Biochemist: A lone tryptophan sits in a loop at this site on ribonuclease HII, from the bacterial candidate phyla. What does the surface around it want from a nanobody?

The target sequence: MRRQRKVKPNFKFERELRSQGNLVVVGVDEAGRGAWAGPVVAAAVVLPFLNRSYGINDSKLLTPRQRESILLKVYRLATDIGIGIVENNELDEMGVGQATYLAMRRAVSNLSIRPDFILVDGFRVGFSGAPSMGIIDGDQKSLSIAAASIVAKVARDRMMDEIDQLTPGYGLSVNKGYGTAFHQIKLRELGVSCWHRQSFKPVKQTVSATANLQLSQ

The starting nanobody: QVQLQESGGGLVQAGDSLRLSCAASGRTFYFSPIGWFRQAPGKEREFVAGINLYVGSTHYADFVKGRFTISRDNVKNTVYLQMNSLKPEDTAVYYCAASQKYLVPTEEEEYSYWGQGTQVTVSS

In silico complex, binder last:
Amino acid sequence: MRRQRKVKPNFKFERELRSQGNLVVVGVDEAGRGAWAGPVVAAAVVLPFLNRSYGINDSKLLTPRQRESILLKVYRLATDIGIGIVENNELDEMGVGQATYLAMRRAVSNLSIRPDFILVDGFRVGFSGAPSMGIIDGDQKSLSIAAASIVAKVARDRMMDEIDQLTPGYGLSVNKGYGTAFHQIKLRELGVSCWHRQSFKPVKQTVSATANLQLSQ
Amino acid sequence: QVQLQESGGGLVQAGDSLRLSCAASGRTFYFSPIGWFRQAPGKEREFVAGINLYVGSTHYADFVKGRFTISRDNVKNTVYLQMNSLKPEDTAVYYCAASQKYLVPTEEEEYSYWGQGTQVTVSS
């Protein structure tokens, strides 16, 4: 069976918005929404007018090495980039949906340039000071969103590597906090860590002889 | 949350080299641009050099081009400023700072966390 071809992102949304007078168009995406541990991370990316893709694609379609190479291209091409982080404890307080929106708002607020229009992967998210539009599968359609997907993914992956060094044993540098079979086994063996999202059902349901300090939070 | 500690300052002769260190503690070191600023007596604090820890890219003020190099050691969680061919005009307190912005800012207002500073004195 032939491998299914994927639609590549392009600059059509950005061109249309620029023709309407929007000079600073921002692409926004997040990483880590579904993970059992660690932060949700969003990125906001402003690209100049581009006439080709430079290999920018959905972060999920790229190998780790490809993501690193394309990240350097995004950094060199981008007019501005912002990163927004919501840690697991904040996420537990507000819920993953609201935490994802907060990460996106933080990413945009960390831009140095004022946005004229914001393209968001998925559903619309409101932003102070600029209109926005949600694009379903936007990281497959908009180059700006695809660039943001790469930035968010690589930033979050590096944070998960740091978390793994601080709290080894769960395989966080490999599974990136997602609920793999290995992660599930180690969660039962070691119990819940301070990096786990205690509002998530698999984490809540873990019966554990975890060290008292981890549970006293 | 982020604590920054400079070291490596001192008294040197014109033409000498020094390496300043900025040790970071806290979770955000790897994800924030780190900048070096300096403040000479009676002058405003000015940008010297910065590094984006995420991609490793660097930015230098024009007055230090070719003489100073910024780098990092991921194992020690430390950022270095290698200062070569020092001049008396380089005499200042040198600060490291961290920003919540992704791209390396050159304005001090964009940096949220600051070290205490380390004195560098270059005698003629």

Structural biologist: Every structure here is predicted, and every verdict on binding is computed from those structures, not measured. Numbering runs sequentially along each chain, without an antibody scheme, and all mutations are in the nanobody.

Biochemist: Do arginine 27 to serine, glutamine 100 to glycine and leucine 103 to glycine undermine what the starting design does well?

Structural biologist: Arg27 forms a salt bridge with target Glu87 and rests against Trp195, while Gln100 grazes target Asn110 and Leu103 meets target Asp80. Yes, predicted binding suffers badly. No reliable pose emerges, perhaps because CDR1 and CDR3 lose contacts together.

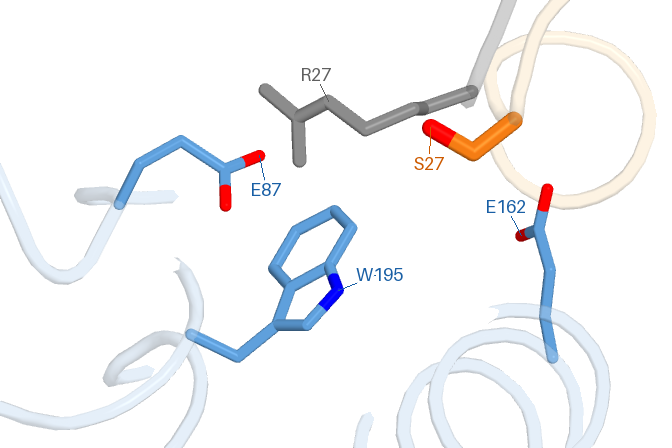
Arginine 27 to serine, overlaid on the earlier pose near target Glu87 and Trp195, with the old side chain gray, the new orange and target residues blue. Only one of the repeated predictions is pictured each time, with dashes for its possible hydrogen bonds; some don't hold up in repeat predictions, and the text doesn't count them.

Biochemist: Is the variant with glycine 26 to aspartate, leucine 53 to tyrosine and tyrosine 54 to arginine better, worse or the same?

Structural biologist: Only Tyr54, in CDR2, has steady contacts, against target Leu71 and Arg158. The prediction is far worse, with no dependable pose. The new arginine may repel target Arg158, though its effect isn't isolated.

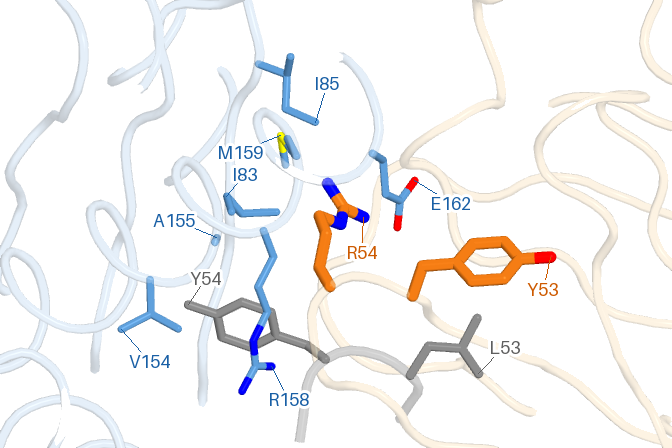
Tyrosine 54 to arginine and leucine 53 to tyrosine, near target Ala155, Arg158 and Met159.

Biochemist: Are tyrosine 30 to isoleucine and serine 57 to aspartate likely to reinforce the interaction?

Structural biologist: Tyr30 brushes target Glu162, and Ser57 has no steady partner. No, predicted binding is left about as it is. Ile30 reaches target Arg158 without evident benefit, and Asp57 stays unengaged. Neither is kept.

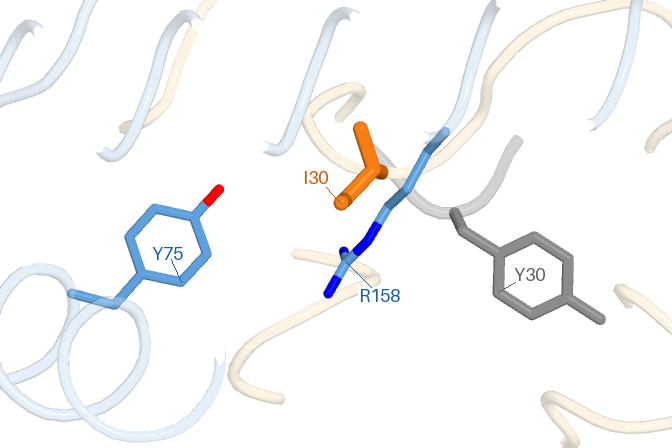
Tyrosine 30 to isoleucine near target Tyr75 and Arg158, with the old binder overlaid on the new pose.

Biochemist: Which way does binding move with lysine 101 to glycine and leucine 103 to serine?

Structural biologist: Lys101 hydrogen-bonds to the target backbone at Ser109, Asn110 and Leu111, and Leu103 lies against target Asp80. Sharply downward, in the prediction. No convincing pose remains, plausibly because such short side chains cannot reach those partners.

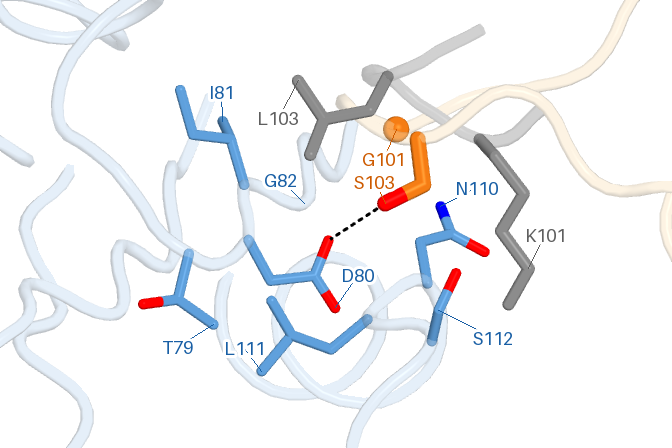
Lysine 101 to glycine and leucine 103 to serine, near target Asp80, Asn110 and Leu111.

Biochemist: Do phenylalanine 31 to tyrosine and serine 57 to threonine undermine anything?

Structural biologist: Phe31 only skims target Ala155, and Ser57 is free. No, modelled binding keeps pace. Neither replacement holds a target contact, which may explain the indifference, and the starting design stays.

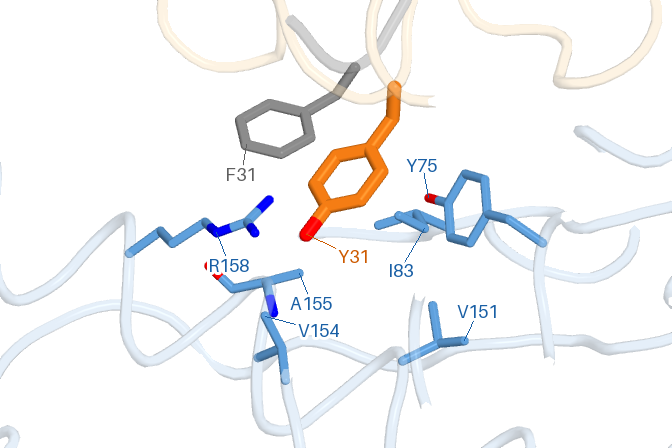
Phenylalanine 31 to tyrosine near target Ala155 and Arg158, with the old binder overlaid on the new pose.

Biochemist: Is lysine 101 to valine, alone, better, worse or the same?

Structural biologist: That replaces the lysine bonded to the target backbone around Asn110. Far worse, by prediction, and without a trustworthy pose. Lysine's long side chain can donate hydrogen bonds to backbone carbonyls, and valine's inability to do so probably explains the loss.

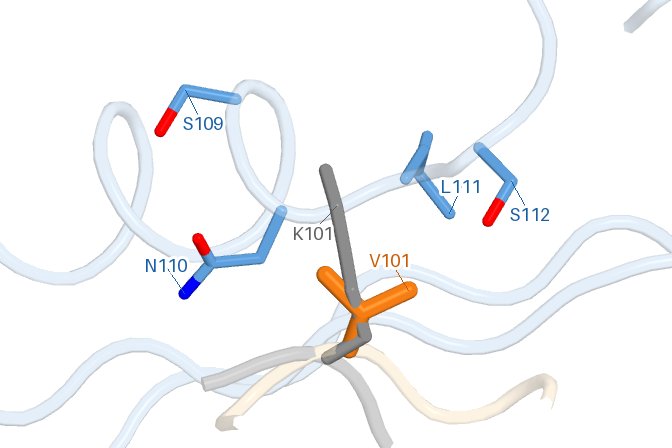
Lysine 101 to valine, near target Ser109, Asn110, Leu111 and Ser112.

Biochemist: Are glutamine 100 to glutamate and valine 104 to isoleucine likely to reinforce binding?

Structural biologist: Gln100 hardly reaches target Asn110, and Val104 has no lasting contact. Yes, predicted binding is greatly reinforced, making this the best design so far. Glu100 makes a backbone hydrogen bond with target Asn110, and Ile104 another with target Tyr75. The pose shifts: Phe29 settles against target Ile163 and Trp195, Tyr30 meets target Glu87, and Lys101 loses its packing against target Asn110. This reseating may be the benefit, but neither mutation can take sole credit.

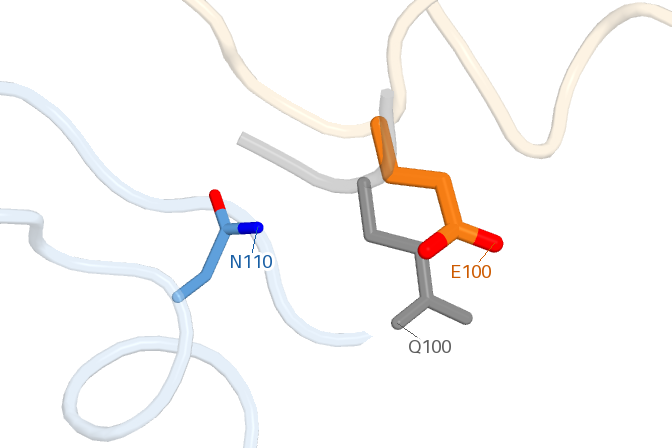
Glutamine 100 to glutamate, beside target Asn110.

Biochemist: In which direction does adding phenylalanine 31 to isoleucine take binding?

Structural biologist: Phe31 now has no steady target contact. Upward: predicted binding improves, and the mutation is kept. Ile31 has none either, so the contacts don't explain the gain.

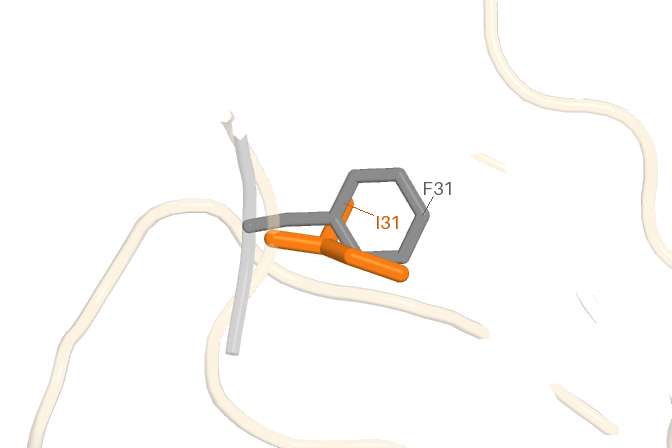
Phenylalanine 31 to isoleucine, with no target residue close enough to draw.

Biochemist: Do tyrosine 54 to methionine and lysine 101 to tyrosine undermine that design?

Structural biologist: Tyr54 lies against target Ile83, Ala155, Arg158 and Met159, and Lys101 bonds to the backbone of target Asn110. Yes, modelled binding falls steeply. In a shifted pose, Met54 finds partners including target Leu71 and Tyr75, but Tyr101 merely grazes target Asp80 and Ser112, and Thr28 and Phe29 let go of target Glu162. Losing the lysine is a likely contributor, given the valine result.

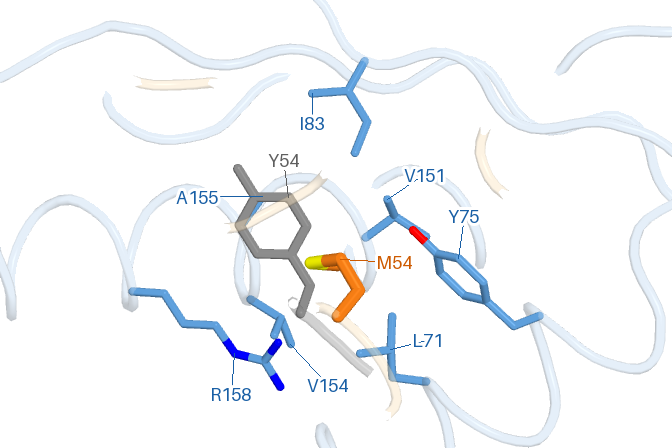
Tyrosine 54 to methionine, near target Leu71, Tyr75, Ala155 and Arg158.

Biochemist: Are phenylalanine 29 to tyrosine, proline 33 to threonine and proline 105 to threonine together better, worse or the same?

Structural biologist: Phe29 nestles among target Met159, Glu162, Ile163 and Trp195, while neither proline has a steady partner. Better, in the prediction, and all three are carried forward. Tyr29 preserves that packing, adding a hydrogen bond to target Glu87 and a backbone one with Glu162. Its hydroxyl plausibly helps, though the threonines, still out of contact, could affect loop shape.

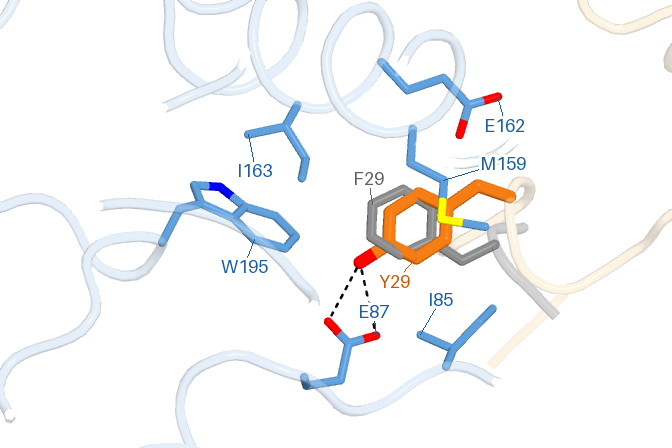
Phenylalanine 29 to tyrosine, among target Glu87, Met159, Glu162, Ile163 and Trp195.

Biochemist: Is the interaction likely to be reinforced by tyrosine 30 to glutamate and tyrosine 54 to asparagine?

Structural biologist: Tyr30 covers target Ile85 and hydrogen-bonds to Glu87; Tyr54 lies along target Val154, Ala155 and Arg158. No, it is predicted to weaken. Glu30 scarcely reaches target Ile85, while Asn54 bonds to target Arg158 but leaves Val154. Lost aromatic packing may be responsible, along with placing an acid near target Glu87.

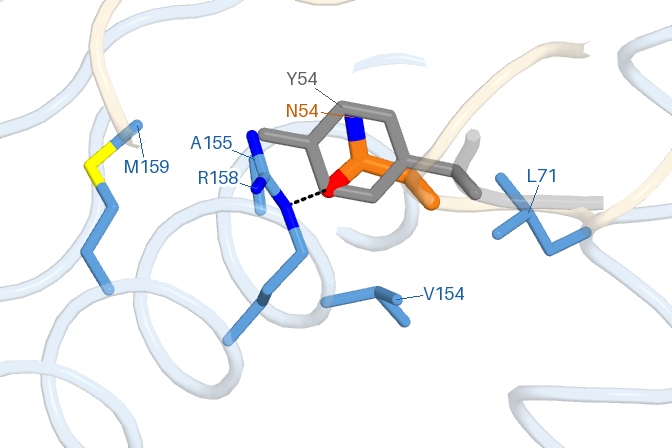
Tyrosine 54 to asparagine, near target Val154, Ala155 and Arg158.

Biochemist: Which way does glutamate 100 to aspartate move things?

Structural biologist: Glu100 has a backbone hydrogen bond with target Asn110. Neither way: computed binding is about level. Asp100 retains the bond, suggesting that this small difference in length matters little. Glutamate stays.

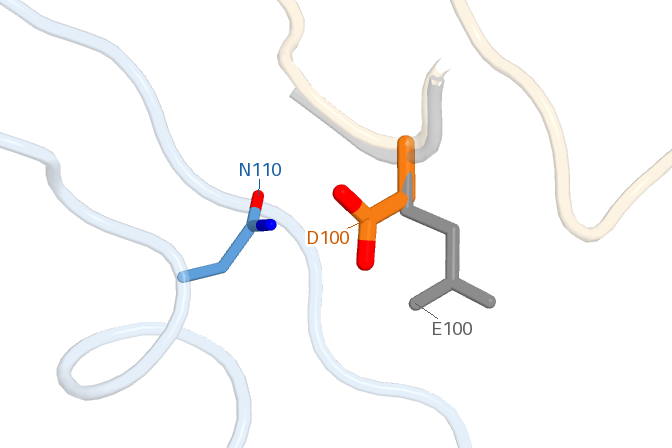
Glutamate 100 to aspartate, beside target Asn110.

Biochemist: Do arginine 27 to tryptophan and valine 55 to isoleucine undermine the best design so far?

Structural biologist: Arg27 still holds target Glu87 and Trp195, and Val55 touches target Leu71, Leu72 and Tyr75. Yes, expected binding declines. Ile55 keeps the same partners, but Trp27 finds none, and Thr28 and Tyr29 lose their hydrogen bonds with target Glu162. That points toward the missing arginine.

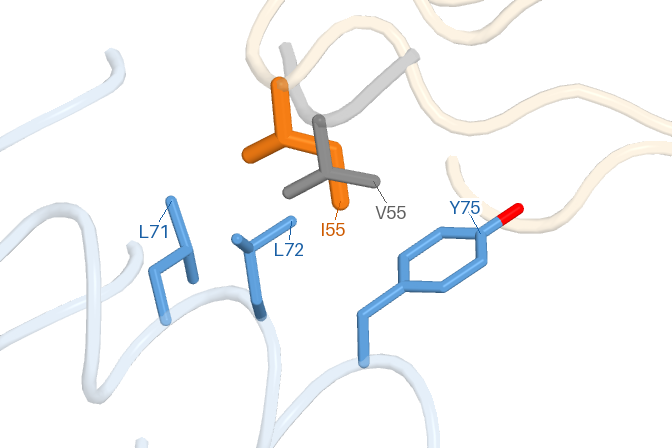
Valine 55 to isoleucine, near target Leu71, Leu72 and Tyr75.

Biochemist: Is arginine 27 to glutamate with leucine 103 to isoleucine better, worse or the same?

Structural biologist: Arg27 pairs with target Glu87, and Leu103 rests on target Tyr75 and Asp80. Worse, as modelled. Glu27 only brushes target Glu162, Ile103 trades target Asp80 for Ile81, and Lys101 loses a hydrogen bond to target Ser112. Reversing the charge beside an acidic patch is the likeliest cause.

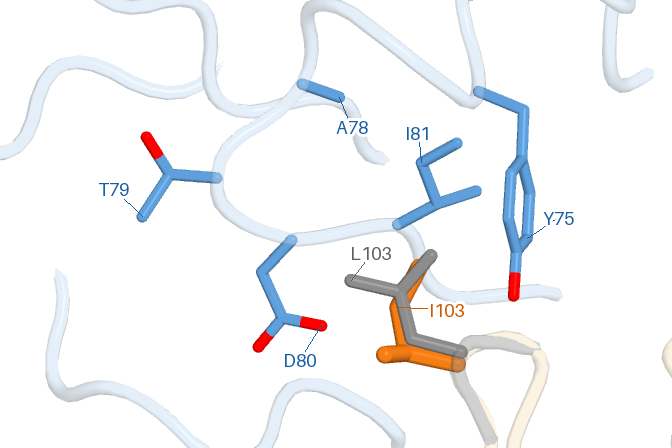
Leucine 103 to isoleucine, near target Tyr75, Asp80 and Ile81.

Biochemist: Are tyrosine 29 to phenylalanine, tyrosine 54 to aspartate and leucine 103 to isoleucine likely to reinforce binding?

Structural biologist: Tyr29 bonds with target Glu87 and Glu162, Tyr54 covers target Val154, Ala155 and Arg158, and Leu103 meets target Tyr75 and Asp80. No, predicted binding weakens. Phe29 loses those hydrogen bonds, and Asp54 retains only target Arg158, now through a salt bridge. That bridge and Ile103's added contact with target Ile81 apparently fail to compensate.

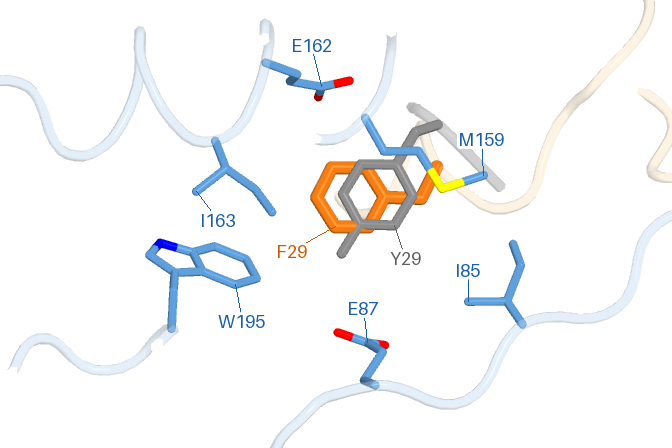
Tyrosine 29 to phenylalanine, among target Glu87, Met159, Glu162 and Trp195.

Biochemist: Which design is best overall?

Structural biologist: The one carrying Tyr29, Ile31, Thr33, Glu100, Ile104 and Thr105. It is predicted to bind far better than the start, with a confidently modelled interface.

Its sequence: QVQLQESGGGLVQAGDSLRLSCAASGRTYYISTIGWFRQAPGKEREFVAGINLYVGSTHYADFVKGRFTISRDNVKNTVYLQMNSLKPEDTAVYYCAASEKYLITTEEEEYSYWGQGTQVTVSS

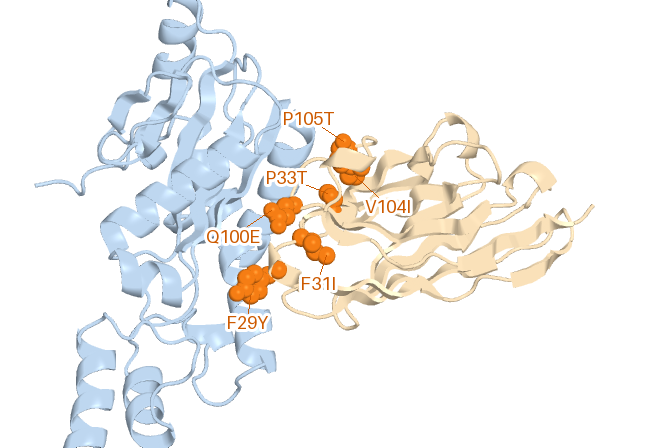
The final complex, with the target pale blue, the binder pale orange and side chains that differ from the start as orange spheres.

Biochemist: So what does this target want?

Structural biologist: In CDR1, the predictions favor arginine at 27 and tyrosines at 29 and 30, combining polar bonds to target Glu87 with packing around Ile85, Ile163 and Trp195. In CDR2, they favor an aromatic ring at 54 against the target helix bearing Arg158, and an aliphatic residue at 55 beside target Leu71 and Tyr75. In CDR3, they favor lysine at 101 for the backbone of target Asn110, and an acid at 100 together with isoleucine at 104. The binder's Tyr102 and Leu103 add packing around target Tyr75, though Tyr102 is never varied.

The predictions argue most directly against replacing Lys101. Variants that replace Arg27 or Tyr54 also fare worse, always alongside other mutations, even when position 54 gains a hydrogen bond or salt bridge in exchange for its ring.